# Fitting a nanobody to a PerC family regulator

How can a binder cover exposed hydrocarbon while satisfying the charges and backbone groups around it? That is the problem posed by this site on a PerC family transcriptional regulator from Escherichia coli, where helices and loops mix greasy and polar residues.

Target sequence: MIEDSKAFELEARGFYRRAAARWADVIMLVNSDEEREQAVKRRSACIRKVKGVTINRKTGKLQKFTGSHQSCTF

Starting nanobody: QVQLVESGGGSVQAGGSLRLSCAASGSISSINNMGWFRQAPGKEREGVAALNTADGRTYYADSVKGRFTVSLDNAKNTVYLQMNSLKPEDTALYYCAALELTRYSDGRSSVNDYWGQGTQVTVSA

Folding the sequences together gives this model.
Amino acid sequence: MIEDSKAFELEARGFYRRAAARWADVIMLVNSDEEREQAVKRRSACIRKVKGVTINRKTGKLQKFTGSHQSCTF
Amino acid sequence: QVQLVESGGGSVQAGGSLRLSCAASGSISSINNMGWFRQAPGKEREGVAALNTADGRTYYADSVKGRFTVSLDNAKNTVYLQMNSLKPEDTALYYCAALELTRYSDGRSSVNDYWGQGTQVTVSA
């Protein structure tokens, strides 16, 4: 699993727009398709939290939510 | 540690060309990827181009494909960005960046990144 301490700190503080921007930097700079795919998924999760949506784990579909302090998870 | 020093910025008219250089020094044997980012006033920083230092694979933002070329001179540990057919919208502070990726036996991968000071590119209409 790819770990970026700068993005993780932003996620922990609820700064999801900034965390998504940090993951975009990581996506550009990683040298493997596996780590890039992981970083892309992290960025997408942060963007969904900015928009107030999440993935329903049972159906795989997007749904609205109202959480305020959540880590970007898949 | 890794130090990155950019050079080659300046002012040019639209349609012109510039070549940016990024000299890397320090503990550079662990660097896996190097790239260029840019930030215009009031905008978010964006990735422009990147190069894998081991296999030479390159990546470009759609906005610069066909106009910009990233390359590496291994003997000088220097990454270049050749910018052709420049447009006013290419005006920005350009940053060189490098990434060190550490893979652990438990399957974790951690990132350590290095950034240059930036070099200004200004393209007038």

All structures and outcomes here are computed, and none has been confirmed by experiment. Numbering runs sequentially along each chain, without an antibody scheme. Replacements are always in the nanobody, and each variant is built on and compared with the current lead.

## Ser109→Val and Asp113→Leu

The starting design has no reliable docking position, so neither of these CDR3 residues has assignable contacts. What do two hydrophobic replacements do?

The pair is predicted to be strongly beneficial and becomes the current lead. Val109 makes backbone-to-backbone hydrogen bonds with target Met1 and Glu3 and rests against Glu35, while Leu113 meets target Arg22 and Asp25. Valine favors extended backbone, which may help this pairing.

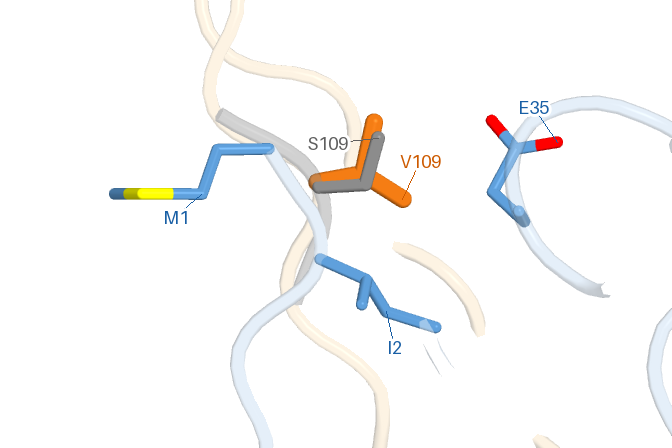
Ser109→Val near target Met1, Ile2 and Glu35, with the old side chain gray, the new one orange and target residues blue. Throughout, dashed lines are the polar contacts of just the one model drawn; the discussion ignores those that don't recur across predictions.

## Tyr59→Ser and Leu99→Glu

Tyr59 in CDR2 grazes target Met28, and Leu99 in CDR3 lies against target Leu29 and Val30. Can both turn polar?

This is predicted to be strongly deleterious, leaving no dependable complex. Burying a carboxylate beside hydrophobic side chains is a plausible cost.

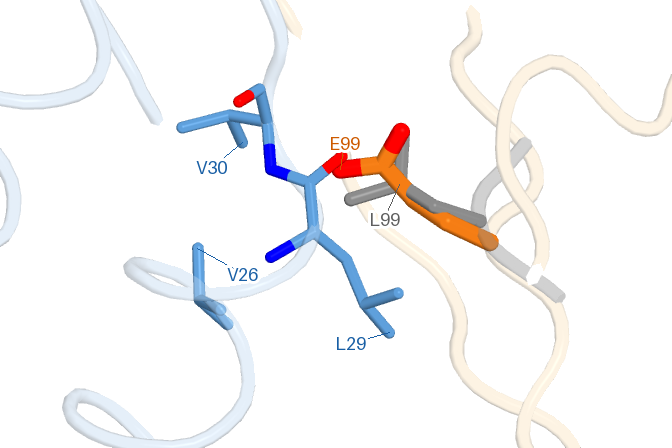
Leu99→Glu beside target Val26, Leu29 and Val30.

## Tyr59→Ile and Leu99→Ser

What if isoleucine faces target Met28, and serine replaces the leucine touching Leu29 and Val30?

The combination is predicted to be beneficial and is carried forward. Ile59 packs against Met28, and Ser99 hydrogen-bonds to the Leu29 backbone. Binder Asn52 and Leu101 also gain contacts with target Asn31, suggesting a closer fit along this loop.

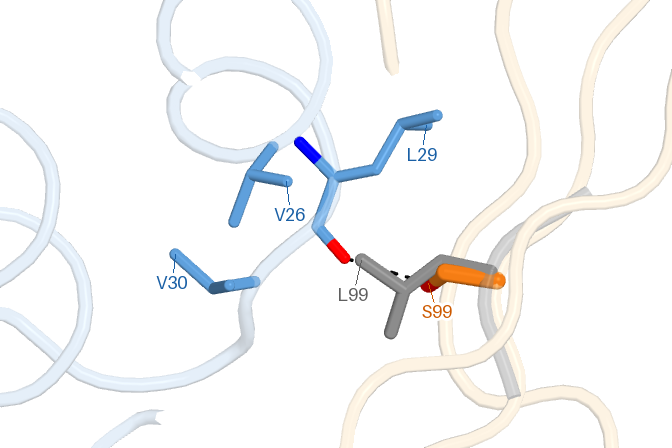
Leu99→Ser with target Val26, Leu29 and Val30.

## Asn33→Phe and Ser110→Arg

Asn33 in CDR1 hydrogen-bonds to target Asn31 and the Leu29 backbone, while Ser110 in CDR3 only brushes target Glu3. Is there room for larger residues?

A strongly deleterious effect is predicted, with no reliable docking. Phenylalanine cannot supply the amide's hydrogen bonds, though Arg110 may also contribute.

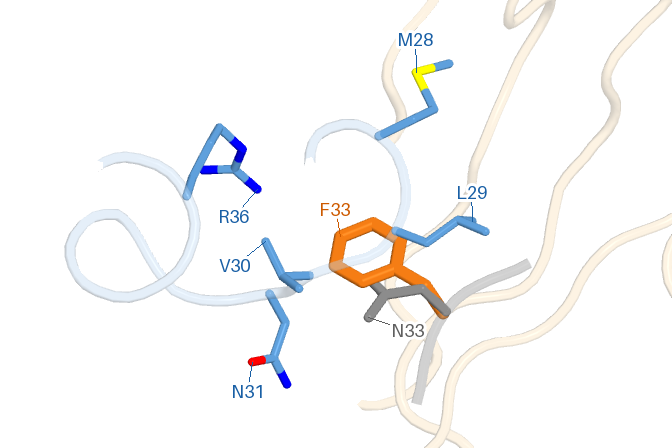
Asn33→Phe among target Met28, Leu29, Val30, Asn31 and Arg36.

## Asn52→Thr and Ser99→Trp

Asn52 in CDR2 hydrogen-bonds to target Asn31, and Ser99 to the Leu29 backbone. How do threonine and tryptophan compare?

They are predicted to be strongly deleterious, and the complex becomes uncertain. Threonine may fall short of its partner, and the indole may crowd the loop.

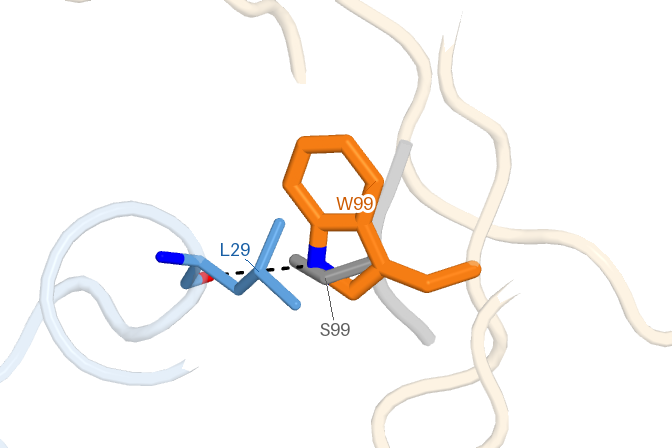
Ser99→Trp next to target Leu29.

## Leu101→Ile and Leu113→Asp

In CDR3, Leu101 touches target Val30 and Asn31, and Leu113 touches Arg22, Asp25 and Leu29. What follows from an isomer swap and the original aspartate's return?

The variant is predicted to be beneficial and becomes the current lead. Ile101 keeps the same partners, while Asp113 forms salt bridges with target Lys6 and Arg22. Charge pairing is a likely contributor, though CDR1 contacts also rearrange.

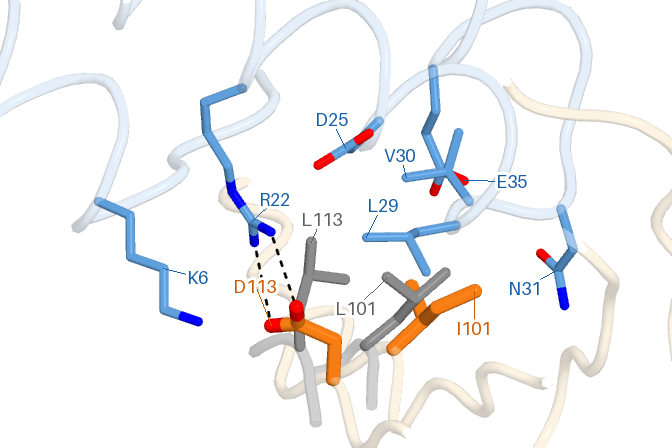
Leu113→Asp and Leu101→Ile with target Lys6, Arg22, Asp25, Leu29, Val30, Asn31 and Glu35.

## Ile59→Lys and Val109→Asn

Ile59 now contacts target Met28 and Arg36. Val109 pairs with the target's N-terminal backbone and touches Glu35. Would polar side chains serve better?

The change is predicted to be deleterious. Lys59 hydrogen-bonds to the backbone of target Ile27, Met28 and Val30, and Asn109 keeps the pairing and bonds to Glu35. These gains may not repay the cost of shedding water, and binder Asn33 and Asn52 lose bonds to the target backbone.

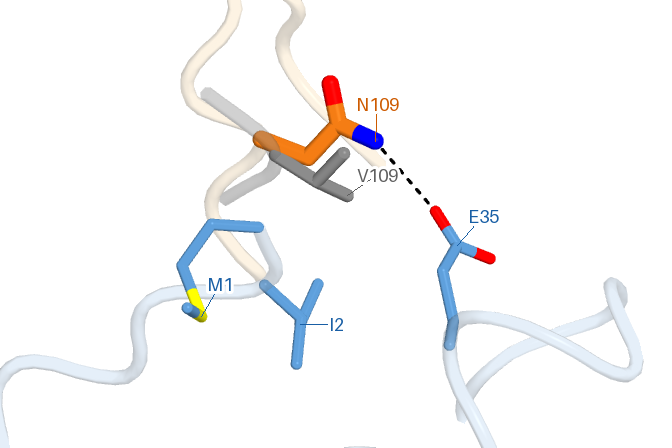
Val109→Asn near target Met1, Ile2 and Glu35.

## Ile59→Leu and Arg103→Gly

Ile59 sits against target Met28 and Arg36, while Arg103 in CDR3 hydrogen-bonds to target Asn31 and forms a salt bridge with Glu35. How much do these side chains matter?

Replacing them is predicted to be strongly deleterious. Leu59 retains both partners, but Gly103 makes no stable contact, so losing the arginine is the likelier cause.

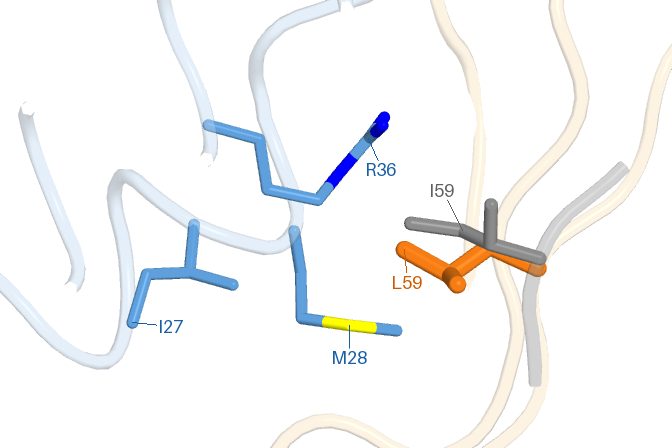
Ile59→Leu beside target Ile27, Met28 and Arg36.

## Asn33→Leu and Val109→Glu

Asn33 now hydrogen-bonds to the backbone of target Met28 and Leu29, and Val109 lies against target Glu35. Can they exchange polar and nonpolar character?

The prediction is strongly deleterious, with no trustworthy arrangement. Leucine lacks the amide's bonding groups, and Glu109 would probably be repelled by target Glu3 and Glu35.

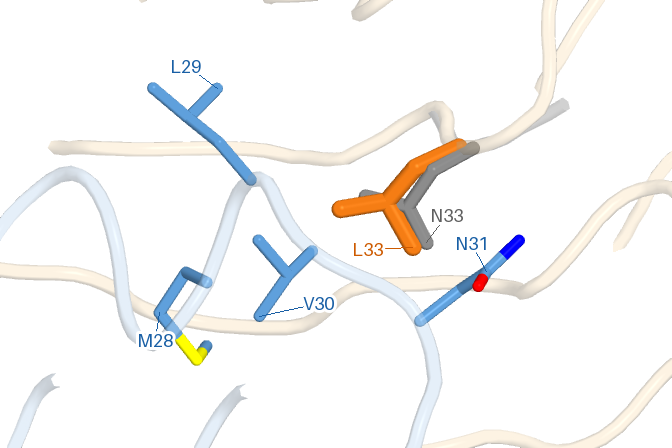
Asn33→Leu laid onto the earlier design's pose, with target Met28, Leu29, Val30 and Asn31.

## Asn33→Lys and Asn52→Gly

Both asparagines bond to the target backbone, Asn33 at Met28 and Leu29, and Asn52 at Asn31. Can lysine and glycine stand in?

This variant is predicted to be strongly deleterious. Lys33 finds the backbone of Met28 and Val30 but brings positive charge near target Arg36, and Gly52 has no lasting contact. Repulsion and the missing amide may both count.

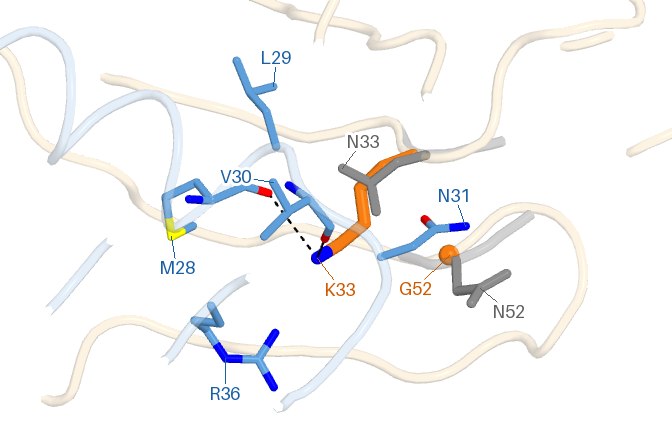
Asn33→Lys and Asn52→Gly with target Met28, Leu29, Val30, Asn31 and Arg36.

## Asn52→Trp and Ser99→Ile

Asn52 and Ser99 bond to the backbone of target Asn31 and Leu29, respectively. Could hydrophobic bulk do their job?

The swap is predicted to be strongly deleterious, and no clear docking emerges. Leucine at 99 allowed a complex earlier, so hydrophobicity there seems an incomplete explanation. Shape and lost hydrogen bonds may matter.

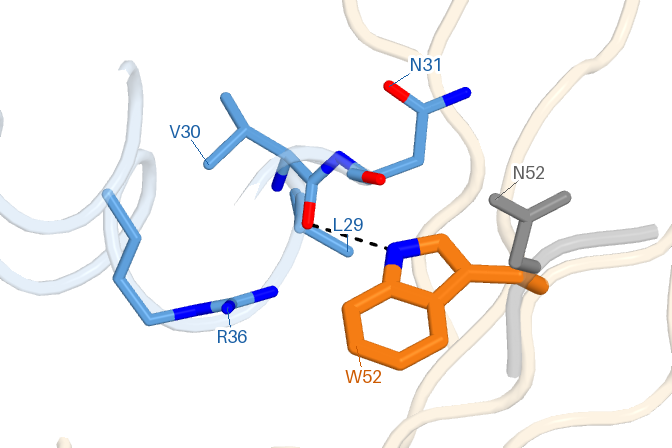
Asn52→Trp near target Leu29, Val30, Asn31 and Arg36.

## Asn52→Tyr and Ile59→Thr

Asn52 holds target Asn31, and Ile59 touches Met28 and Arg36. What do hydroxyl-bearing replacements bring?

Their predicted effect is strongly deleterious. Tyr52 hydrogen-bonds to Arg36 but gives up the Asn31 backbone, and Thr59 reaches only Met28. Binder Asn32, Asn33 and Ile101 also lose Asn31 contacts, suggesting a disturbed fit.

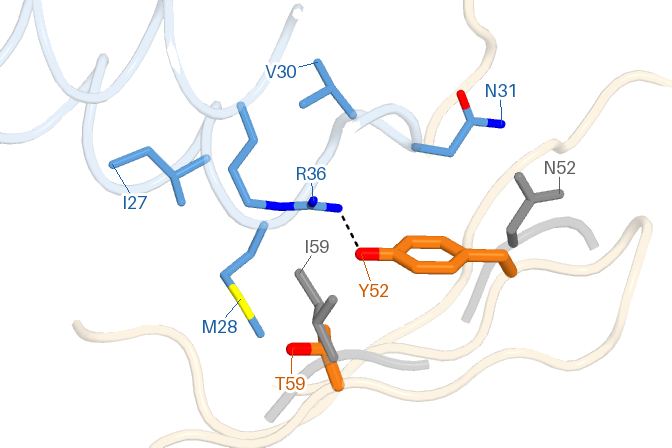
Asn52→Tyr and Ile59→Thr with target Ile27, Met28, Val30, Asn31 and Arg36.

## Arg57→Lys and Ser99→Arg

Arg57 in CDR2 forms a salt bridge with target Asp33, close to Arg36, and Ser99 bonds to the Leu29 backbone. Does another positive charge help?

The pair is predicted to be strongly deleterious. Lys57 keeps the bridge. Arg99 gains one with target Asp4 but approaches Arg22, and both it and binder Asn33 lose their bonds to the Leu29 backbone, which may outweigh the gain.

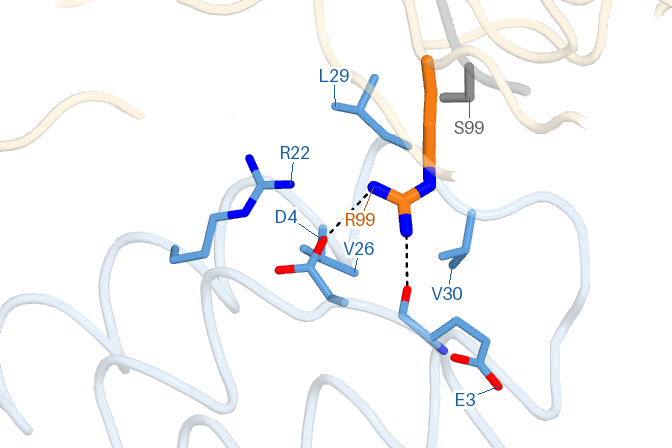
Ser99→Arg among target Glu3, Asp4, Arg22, Val26, Leu29 and Val30.

## Asn32→Asp and Arg108→Gly

Asn32 in CDR1 uses its backbone to bond to target Asn31, and Arg108 in CDR3 rests on target Glu3. Are their side chains dispensable?

Changing both is predicted to be strongly deleterious, leaving the docking unresolved. The binder becomes more negative near acidic residues, and glycine may loosen the segment that meets the target's N-terminus.

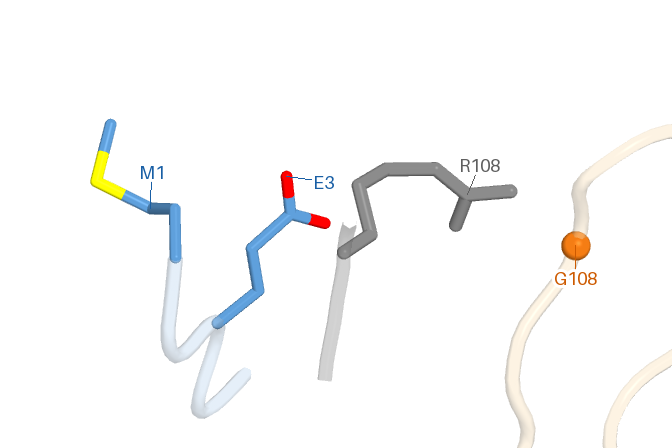
Arg108→Gly laid onto the earlier design's pose, with target Met1 and Glu3.

## Asn52→Asp and Asp113→Leu

Asn52 bonds to the target Asn31 backbone, while Asp113 pairs with target Lys6 and Arg22. What if the negative charge moves from 113 to 52?

The move is predicted to be strongly deleterious, and the binder shifts. Asp52 still bonds to Asn31, though no longer to its backbone. Leu113 touches Arg22, Asp25 and Leu29 but forfeits both salt bridges, a probable part of the cost.

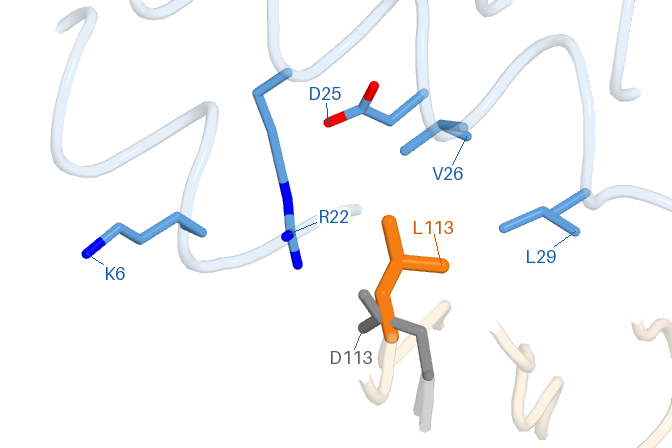
Asp113→Leu beside target Lys6, Arg22, Asp25, Val26 and Leu29.

## Arg57→Val and Val109→Arg

Arg57 pairs with target Asp33, and Val109 touches target Glu35. Can the two trade side chains?

A strongly deleterious result is predicted. Arg109 forms salt bridges with target Glu34 and Glu35, but Val57 makes no stable contact and binder Arg103 loses Asn31 and Glu35. The new arginine may simply displace an established one.

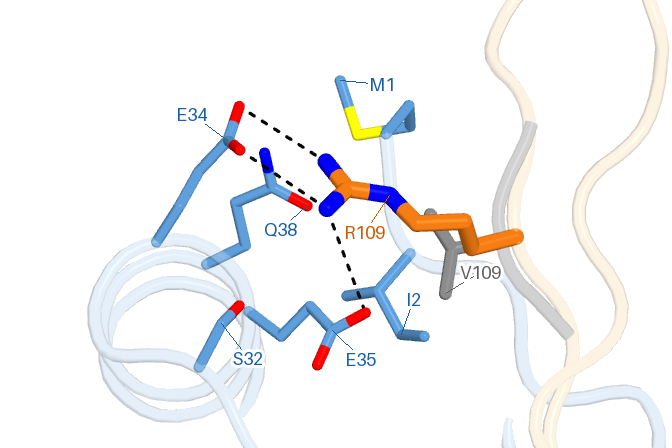
Val109→Arg with target Met1, Ile2, Ser32, Glu34, Glu35 and Gln38.

## Ser99→Asn and Ser110→Arg

Ser99 bonds to the target Leu29 backbone, and Ser110 skims Glu3. Can longer polar residues take over?

They are predicted to be strongly deleterious. Yet Asn99 keeps the hydrogen bond and packs on Leu29, and Arg110 still only grazes Glu3. The contacts do not explain this result.

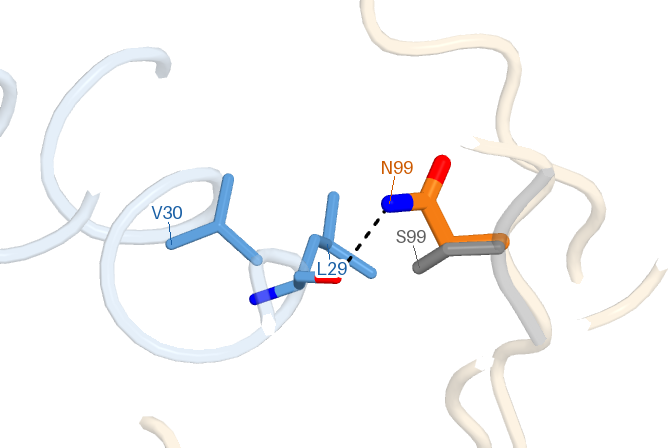
Ser99→Asn near target Leu29 and Val30.

## What this target wants

The best design carries Tyr59→Ile, Leu99→Ser, Leu101→Ile and Ser109→Val. Its modelled interface is confident and greatly improved over the start.

Final nanobody: QVQLVESGGGSVQAGGSLRLSCAASGSISSINNMGWFRQAPGKEREGVAALNTADGRTIYADSVKGRFTVSLDNAKNTVYLQMNSLKPEDTALYYCAASEITRYSDGRVSVNDYWGQGTQVTVSA

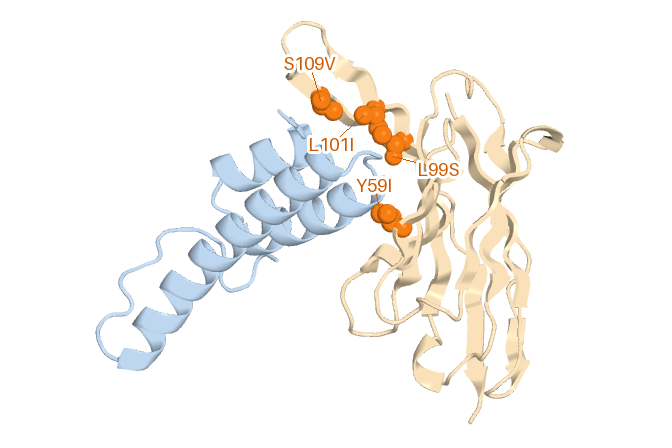
The final complex, with the target pale blue, the binder pale orange and side chains that differ from the start as orange spheres.

Since replacements came in pairs, individual roles remain inferences. The predictions favor compact, neutral hydrogen-bonding residues along the target backbone from Met28 to Asn31: binder Asn33, Asn52 and Ser99. Around them, they favor hydrophobic cover, with Ile59 on target Met28, Ile101 on Val30, and framework Phe37 and Trp115 on Leu29. Binder Gly107 and Val109 pair with the target's N-terminal backbone.

The favored charges are complementary: binder Arg45 with target Asp25, Arg57 with Asp33, Arg103 with Glu35, and Asp113 with Lys6 and Arg22. The predictions disfavor bulky or charged replacements at binder positions 33, 52 and 99, removing the arginine side chains at 57, 103 or 108, and adding polar contacts at the expense of existing backbone hydrogen bonds.